# Shaping a nanobody interface on a TrfB repressor domain

The surface covered by the nanobody lay on a bacterial TrfB transcriptional repressor domain-containing protein. It comprised two helical stretches and adjoining loops, with a mixture of charged, polar and nonpolar side chains.

Target sequence: MKKRLTERQFQEAIKGLDVGAQTLEIARGVLIDGKPQKEFATALGLSRGAISQAVNRVWAAHDERNLPAGYVRVSAILPEHRAFIVKKWAEDATKKRQHKK

Starting nanobody: DVQLQESGGGLVQAGGSLRLSCAASGSTSGISIMGWWRQAPGKEREFVARILSSGEIKLADSVKGRFTISIDSAENTLALQMNRLKPEDTAVYYCFALKDRLYWGQGTQVTVSS

Computed backbone of the complex, before any changes:
Amino acid sequence: MKKRLTERQFQEAIKGLDVGAQTLEIARGVLIDGKPQKEFATALGLSRGAISQAVNRVWAAHDERNLPAGYVRVSAILPEHRAFIVKKWAEDATKKRQHKK
Amino acid sequence: DVQLQESGGGLVQAGGSLRLSCAASGSTSGISIMGWWRQAPGKEREFVARILSSGEIKLADSVKGRFTISIDSAENTLALQMNRLKPEDTAVYYCFALKDRLYWGQGTQVTVSS
């Protein structure tokens, strides 16, 4: 299941996004053109993790613009016990959203 | 359908300078990234530098402050200016271009004597 964007979706995702030209080039090549991520790692002298992170920054911006009503994205540093609970709540919310389809 | 031809390599003493060139020919419209990798004997290829179609430049940490990358859009030629060369810079230098896939030149030898 590959994440893909149309040109319109890509342009809306990057609007106001604070990313450099390298991230945009990677994300365009992967999300619009469907190029393998390893090709960019080689061409740019980056780790595969760095390529994945660049793609995910643009994808997350797209995903954030399409959050369902009543949902927000949260990022926090928490004790491990509390982080486990928050992750479980997030999993449950995601499962409920998918079943609604 | 893209051909890359490197030139400018050679033998130079430590502390010296060389300028490498890479001429792109063939079906060159749509090239989005150009740059250089190098390979020393018995080692894996190492990233050196690249330039994006936007003009944004990145250099490997090992060459920052010593190497400069540029493109002459009028001649469709990529250049790598290498200053304050060290014996560790001895390698075959390969030009690359990313279009529909990666294209590579045949390489040019740079040898830095101590």
């Amino acid at each position: 299941m590959k994440k893909r964007l149309t040109e319109r979706q890509f342009q809306e995702a990057i609007k106001g996004l604070d990313v450099g030209a390298q991230t945009l080039e990677i994300a365009r090549g992967v999300l619009i053109d469907g190029k393998p991520q390893k090709e960019f790692a080689t061409a740019l002298g980056l780790s595969r993790g760095a390529i994945s992170q660049a793609v995910n920054r643009v994808w997350a911006a797209h995903d954030e613009r399409n959050l369902p009503a009543g949902y927000v994205r949260v990022s926090a540093i928490l004790p491990e016990h509390r982080a486990f609970i928050v992750k479980k709540w997030a999993e449950d919310a995601t499962k409920k959203r998918q079943h609604k389809k | 359908d893209v051909q890359l031809q490197e030139s400018g390599g050679g033998l130079v003493q430590a502390g010296g300078s060389l300028r490498l060139s890479c001429a792109a020919s063939g079906s060159t419209s749509g090239i989005s990234i150009m740059g250089w990798w190098r390979q020393a004997p018995g080692k894996e290829r190492e990233f050196v530098a690249r330039i994006l179609s936007s003009g944004e430049i990145k250099l490997a940490d090992s060459v920052k402050g010593r190497f400069t990358i540029s493109i002459d859009s009028a001649e469709n030629t990529l250049a790598l200016q290498m200053n304050r060369l060290k014996p560790e810079d001895t390698a075959v230098y390969y030009c690359f271009a990313l279009k529909d896939r990666l294209y590579w030149g045949q390489g040019t030898q740079v040898t830095v004597s101590s």

All structures and binding effects described here were computed, and none was measured. Each variant was made from, and compared with, the best design at that point, called the reference. Numbering is sequential along each chain and follows no antibody scheme. Target residues are identified as such, and all others belong to the nanobody.

## The binding loops CDR1, CDR2 and CDR3

The starting design had no reliably modelled position on the target, so its contacts were unknown. The first variant, L52R/R101N, added a positive charge to CDR2 and removed one from CDR3. Its complex was predicted to form less readily. Its placement was also uncertain, leaving no contacts to explain the loss.

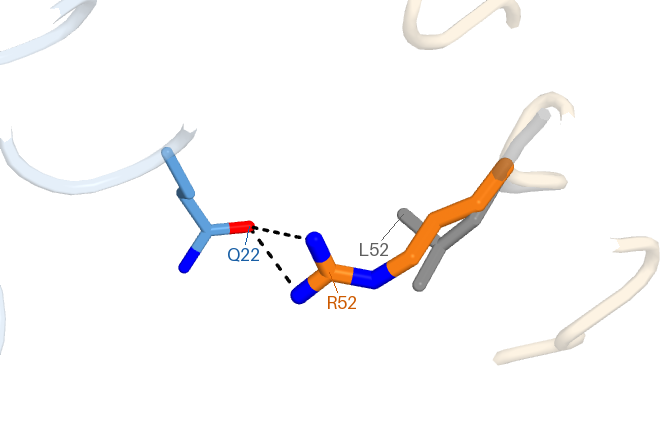
L52R near target Q22, with the old binder laid onto the new pose (old side chain gray, new orange, target residues blue). These views use one predicted model apiece and draw its polar contacts as dashes; the description keeps to bonds found in a majority of the models.

R50L/L52T exchanged a charged CDR2 side chain for a nonpolar one and a leucine for a smaller, polar threonine. Predicted affinity stood below that of the reference, again without a dependable binding geometry.

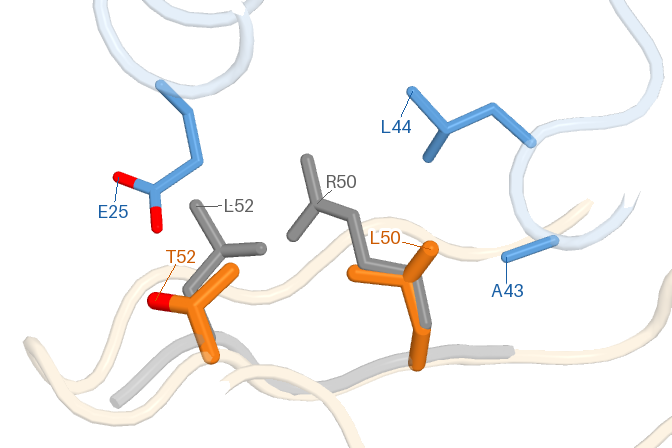
R50L/L52T with target E25, A43 and L44, the old binder laid onto the new pose.

D100G removed an acidic side chain from CDR3. The computed effect on binding was negative. Glycine can loosen a loop, but the model was too uncertain to establish a cause.

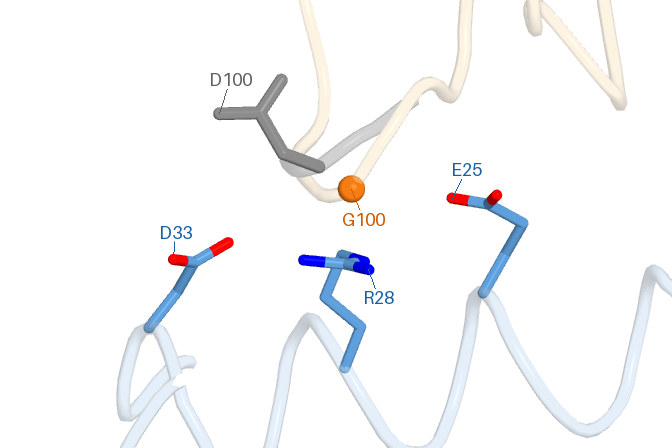
D100G with target E25, R28 and D33, the old binder laid onto the new pose.

F96L/L102Q took an aromatic ring from CDR3 and replaced a leucine with a polar amide. The complex was expected to form less readily, and no trustworthy contacts emerged.

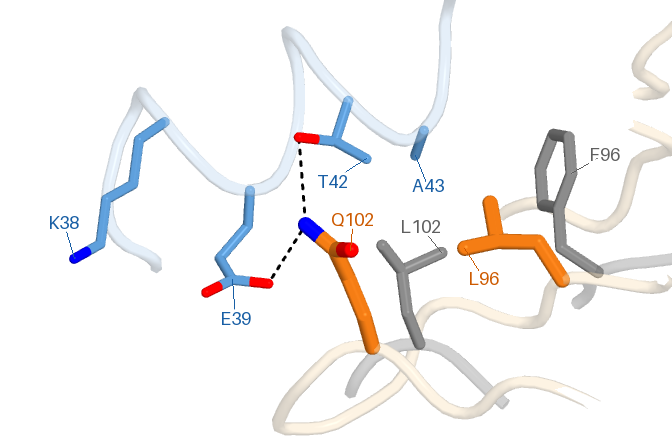
F96L/L102Q with target K38, E39, T42 and A43.

S32T/R101P added a methyl group in CDR1 and a backbone-restricting proline in CDR3. Modelled affinity fell below that of the reference, with the placement still unresolved. The starting design was retained.

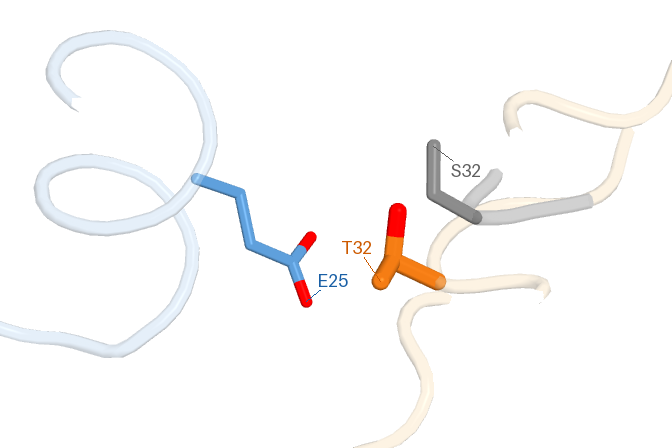
S32T beside target E25.

## Around target E25, A43 and L44

E56S/F96Y removed a CDR2 charge and added a hydroxyl to the CDR3 ring, at positions with no established contacts. The predicted effect was positive, and this variant became the reference. A credible pose appeared, in which Y96 rested against target A43 and hydrogen-bonded to its backbone, while S56 made no persistent contact. The tyrosine may have helped seat the binder, and losing E56 may have eased repulsion from target E25, but the two contributions could not be separated.

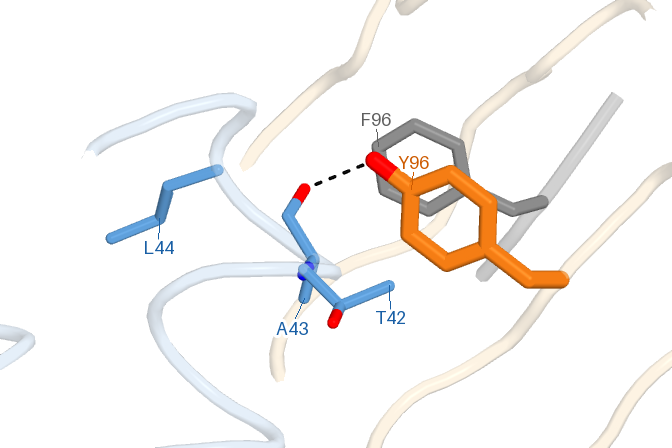
F96Y with target T42, A43 and L44.

L52I/S53G altered two CDR2 residues that only grazed the target, L52 at target E25 and L44, and S53 at target E25. The complex was predicted to form about as readily, so the reference was kept. Neither new residue held a contact. I33 also parted from target F40, F47 from target L44, and R50 from target Q22. The contacts did not explain why these losses cost so little.

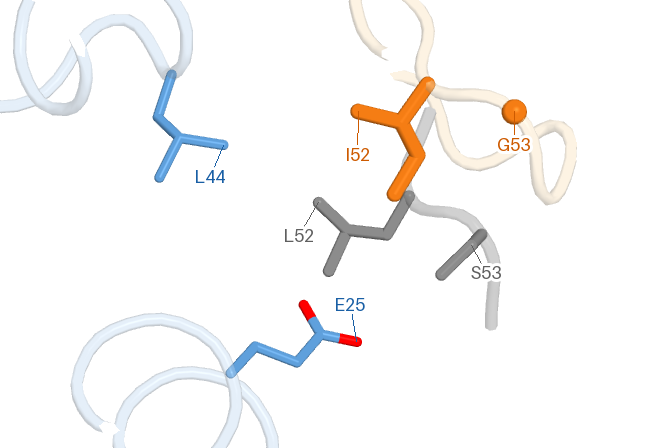
L52I/S53G with target E25 and L44.

I33Y/R50H replaced I33 of CDR1, which lay against target F40, A43 and L44, and R50, which touched target L44 and hydrogen-bonded to target Q22. Predicted affinity stood far below that of the reference. The binder no longer had a reliable placement. Tyrosine may have been too bulky for this nonpolar patch, although the histidine could also have contributed.

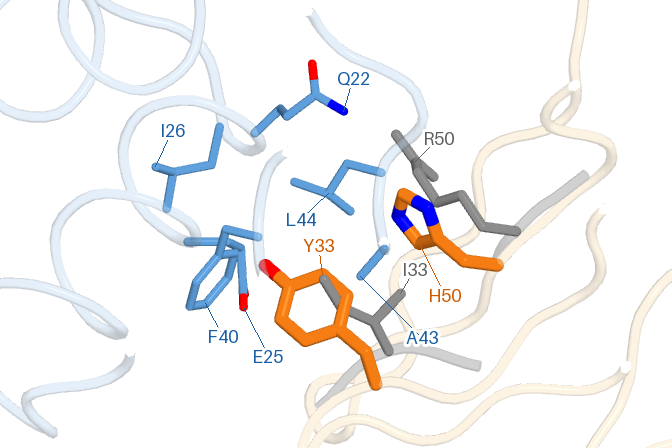
I33Y/R50H with target Q22, E25, I26, F40, A43 and L44.

I33W/L98K changed the same isoleucine together with L98 of CDR3, which contacted target K35, F40 and A43. The computed effect was strongly negative, and the pose became uncertain. Both original residues had covered target F40 and A43, a surface plausibly ill suited to a large indole combined with a charged lysine.

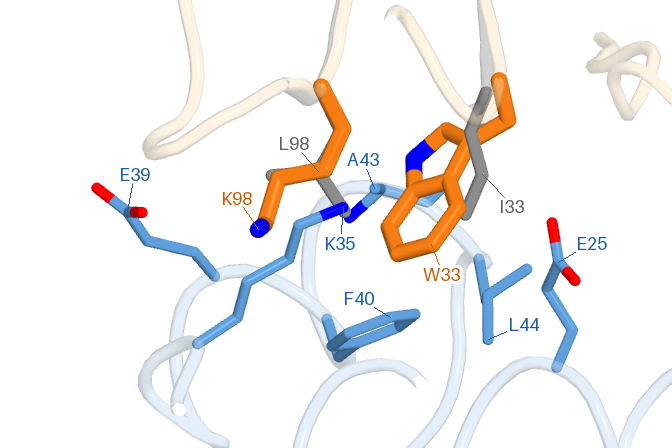
I33W/L98K laid onto the earlier pose, with target E25, K35, E39, F40, A43 and L44.

Y96I/K99R replaced the tyrosine bonded to target A43 and a CDR3 lysine whose backbone hydrogen-bonded to target K35. The complex was expected to form about as readily, and neither mutation was carried forward. I96 still touched target A43 without the hydrogen bond, while R99 preserved the backbone bond, which needs no particular side chain. The tyrosine hydroxyl therefore seemed dispensable in this setting.

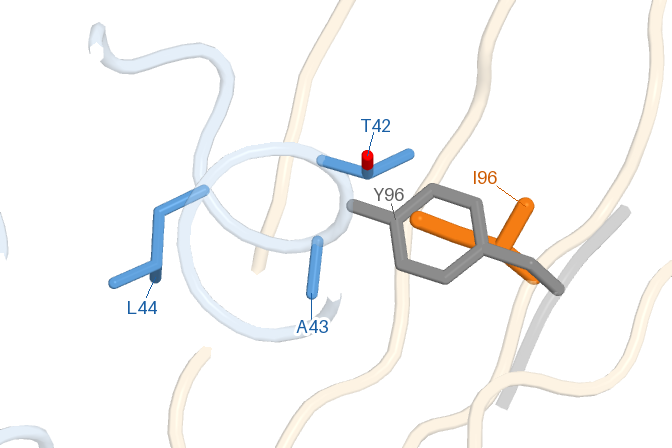
Y96I with target T42, A43 and L44.

I33R/S53W put a charge where isoleucine had met target F40, A43 and L44, and a large ring where serine had brushed target E25. Modelled affinity stood far below that of the reference, with no credible pose. Burying arginine against nonpolar groups would probably be costly, though I33 had again been changed alongside another residue.

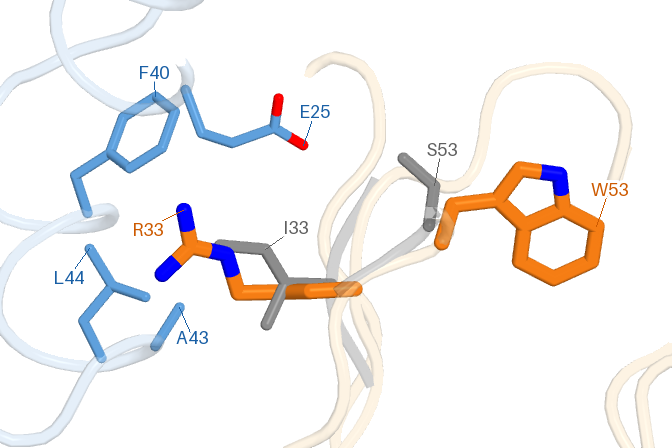
I33R/S53W laid onto the earlier pose, with target E25, F40, A43 and L44.

## CDR3 and the surface from target K35 to A43

L98F introduced an aromatic ring where leucine had contacted target K35, F40 and A43. The predicted effect was strongly positive, and the variant became the reference. F98 kept those partners and reached target E39, while L102 came against target A43. F47 and R50 lost their packing on target L44, and R50 its bond to target Q22. The broad ring probably covered target F40 and the hydrocarbon portions of target K35 and E39 well enough to outweigh these losses.

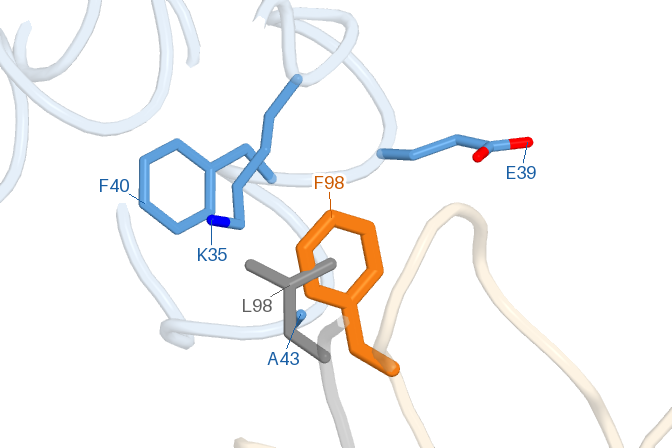
L98F with target K35, E39, F40 and A43.

F98G removed the side chain spanning target K35, E39, F40 and A43. The complex was predicted to form far less readily. This mutation alone left the binder without a dependable position, suggesting that the ring served as an anchor.

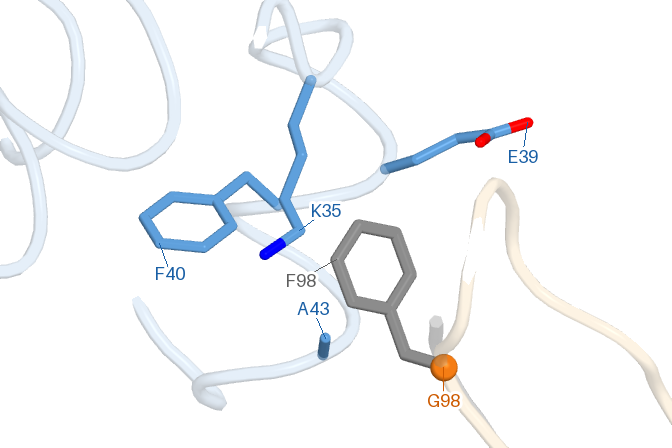
F98G with target K35, E39, F40 and A43.

F98L/R101K returned leucine to that site and replaced an arginine that lightly touched target E39. Computed affinity stood far below that of the reference. L98 reached only target K35 and A43, and L102 left target A43, although R50 regained its bond to target Q22 and its packing on target L44. Since K101 kept the same marginal contact, loss of the ring was the likelier cause.

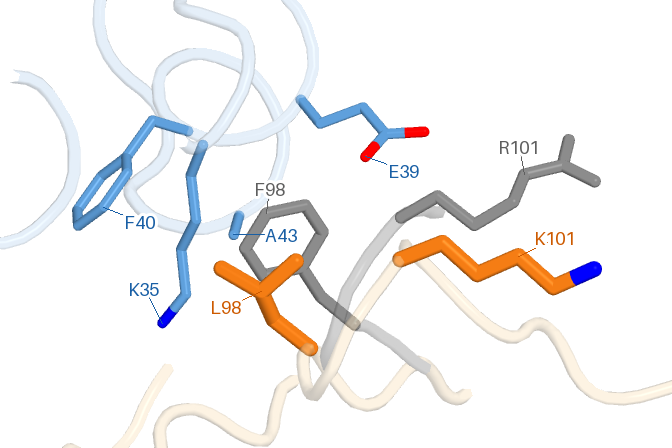
F98L/R101K with target K35, E39, F40 and A43.

## The flanks at target K35 and L44

R50G/K99T removed an arginine then hydrogen-bonded to the backbone of target L44 and shortened a lysine that by now only skimmed target K35. The modelled effect was positive, and both mutations entered the reference. G50 had no stable contact, while the T99 backbone bonded to target K35. F47 settled against target L44, and L52 against target E25 and L44, whereas L102 lost its backbone bond to target E39 and its contact with target A43. Removing the long arginine may have let nonpolar neighbours close around target L44, but neither mutation was tested alone.

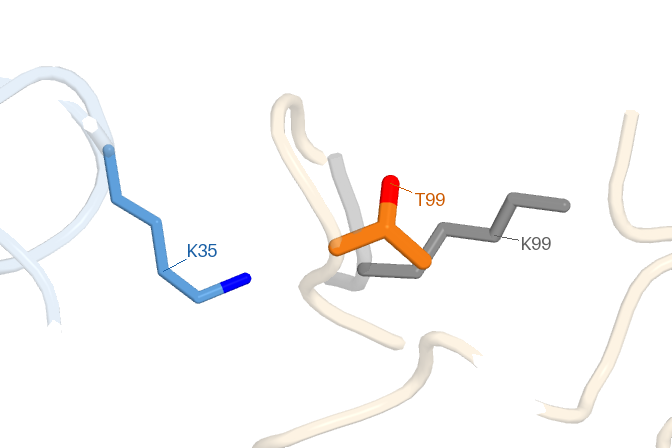
K99T beside target K35.

L52H/F98L changed the leucine lying on target E25 and L44 and the ring now covering target K35, P36, E39, F40 and A43. The complex was expected to form far less readily. H52 retained only target E25, and L98 lacked the contacts with target loop residues K35 and P36. Reduced nonpolar coverage was a likely reason, consistent with the earlier results at position 98, though the histidine's share was unknown.

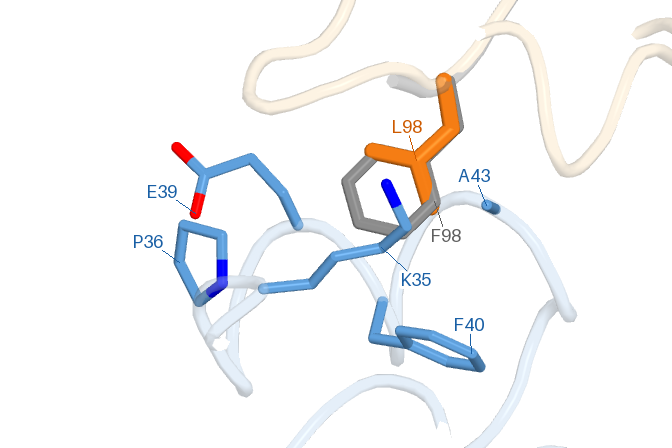
F98L with target K35, P36, E39, F40 and A43.

S32G/Y96S altered a CDR1 serine in glancing contact with target K35 and the tyrosine that lay against and bonded to target A43. Predicted affinity stood far below that of the reference. G32 grazed target E25, and S96 held no contact. W37 lost its bond to the backbone of target T42, W104 its packing on that residue, and S56 its bond to target E25, although L102 regained target A43. Given that isoleucine had been tolerated at position 96, serine may have been too small to support this region, but an effect of G32 could not be excluded.

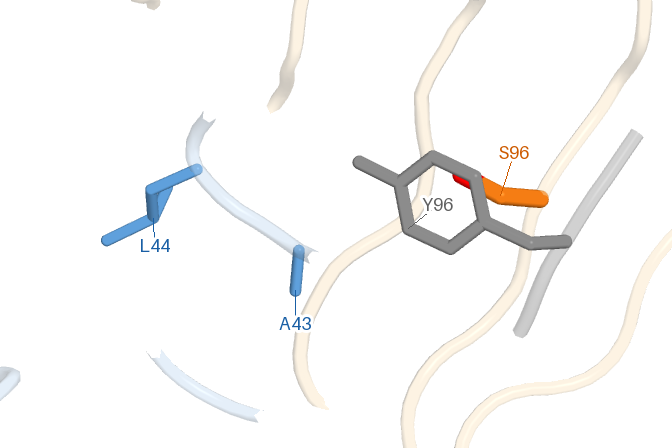
Y96S with target A43 and L44.

## The interface as a whole

The best design carried R50G/E56S/F96Y/L98F/K99T. It was predicted to bind far better than the starting nanobody, with moderate confidence in the modelled interface.

Final nanobody: DVQLQESGGGLVQAGGSLRLSCAASGSTSGISIMGWWRQAPGKEREFVAGILSSGSIKLADSVKGRFTISIDSAENTLALQMNRLKPEDTAVYYCYAFTDRLYWGQGTQVTVSS

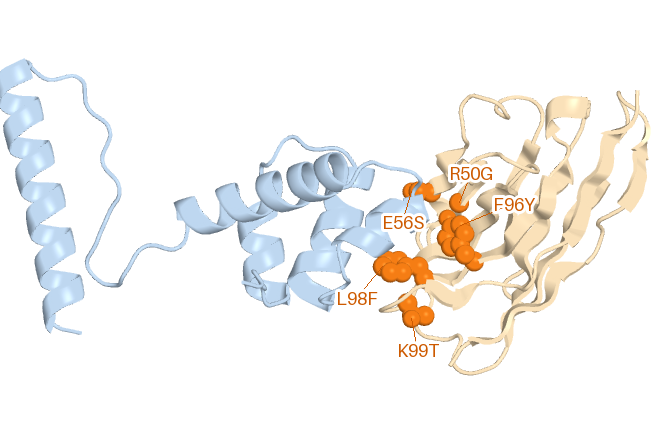
The final complex, with the target pale blue, the binder pale orange and side chains that differ from the start as orange spheres.

The predictions favored nonpolar coverage of target F40, A43 and L44. The clearest preference was for phenylalanine at position 98, where leucine and glycine were both much poorer. Position 96 appeared to need a substantial side chain against target A43, such as tyrosine or isoleucine, although bulk alone had not secured a pose in the starting design. Paired mutations also pointed, less directly, to a compact aliphatic residue at position 33 and to glycine at 50 together with threonine at 99.

Around this core, the final model placed F47, L52 and K58 against target L44, and W37, L102 and W104 against target T42. Hydrogen bonds lined the edges, from S54 and S56 to target E25, from W37 to the backbone of target T42, and from the T99 backbone to target K35. The predictions favored keeping this arrangement while avoiding bulky or charged residues at position 33, serine at 96, and smaller or charged replacements for the ring at 98.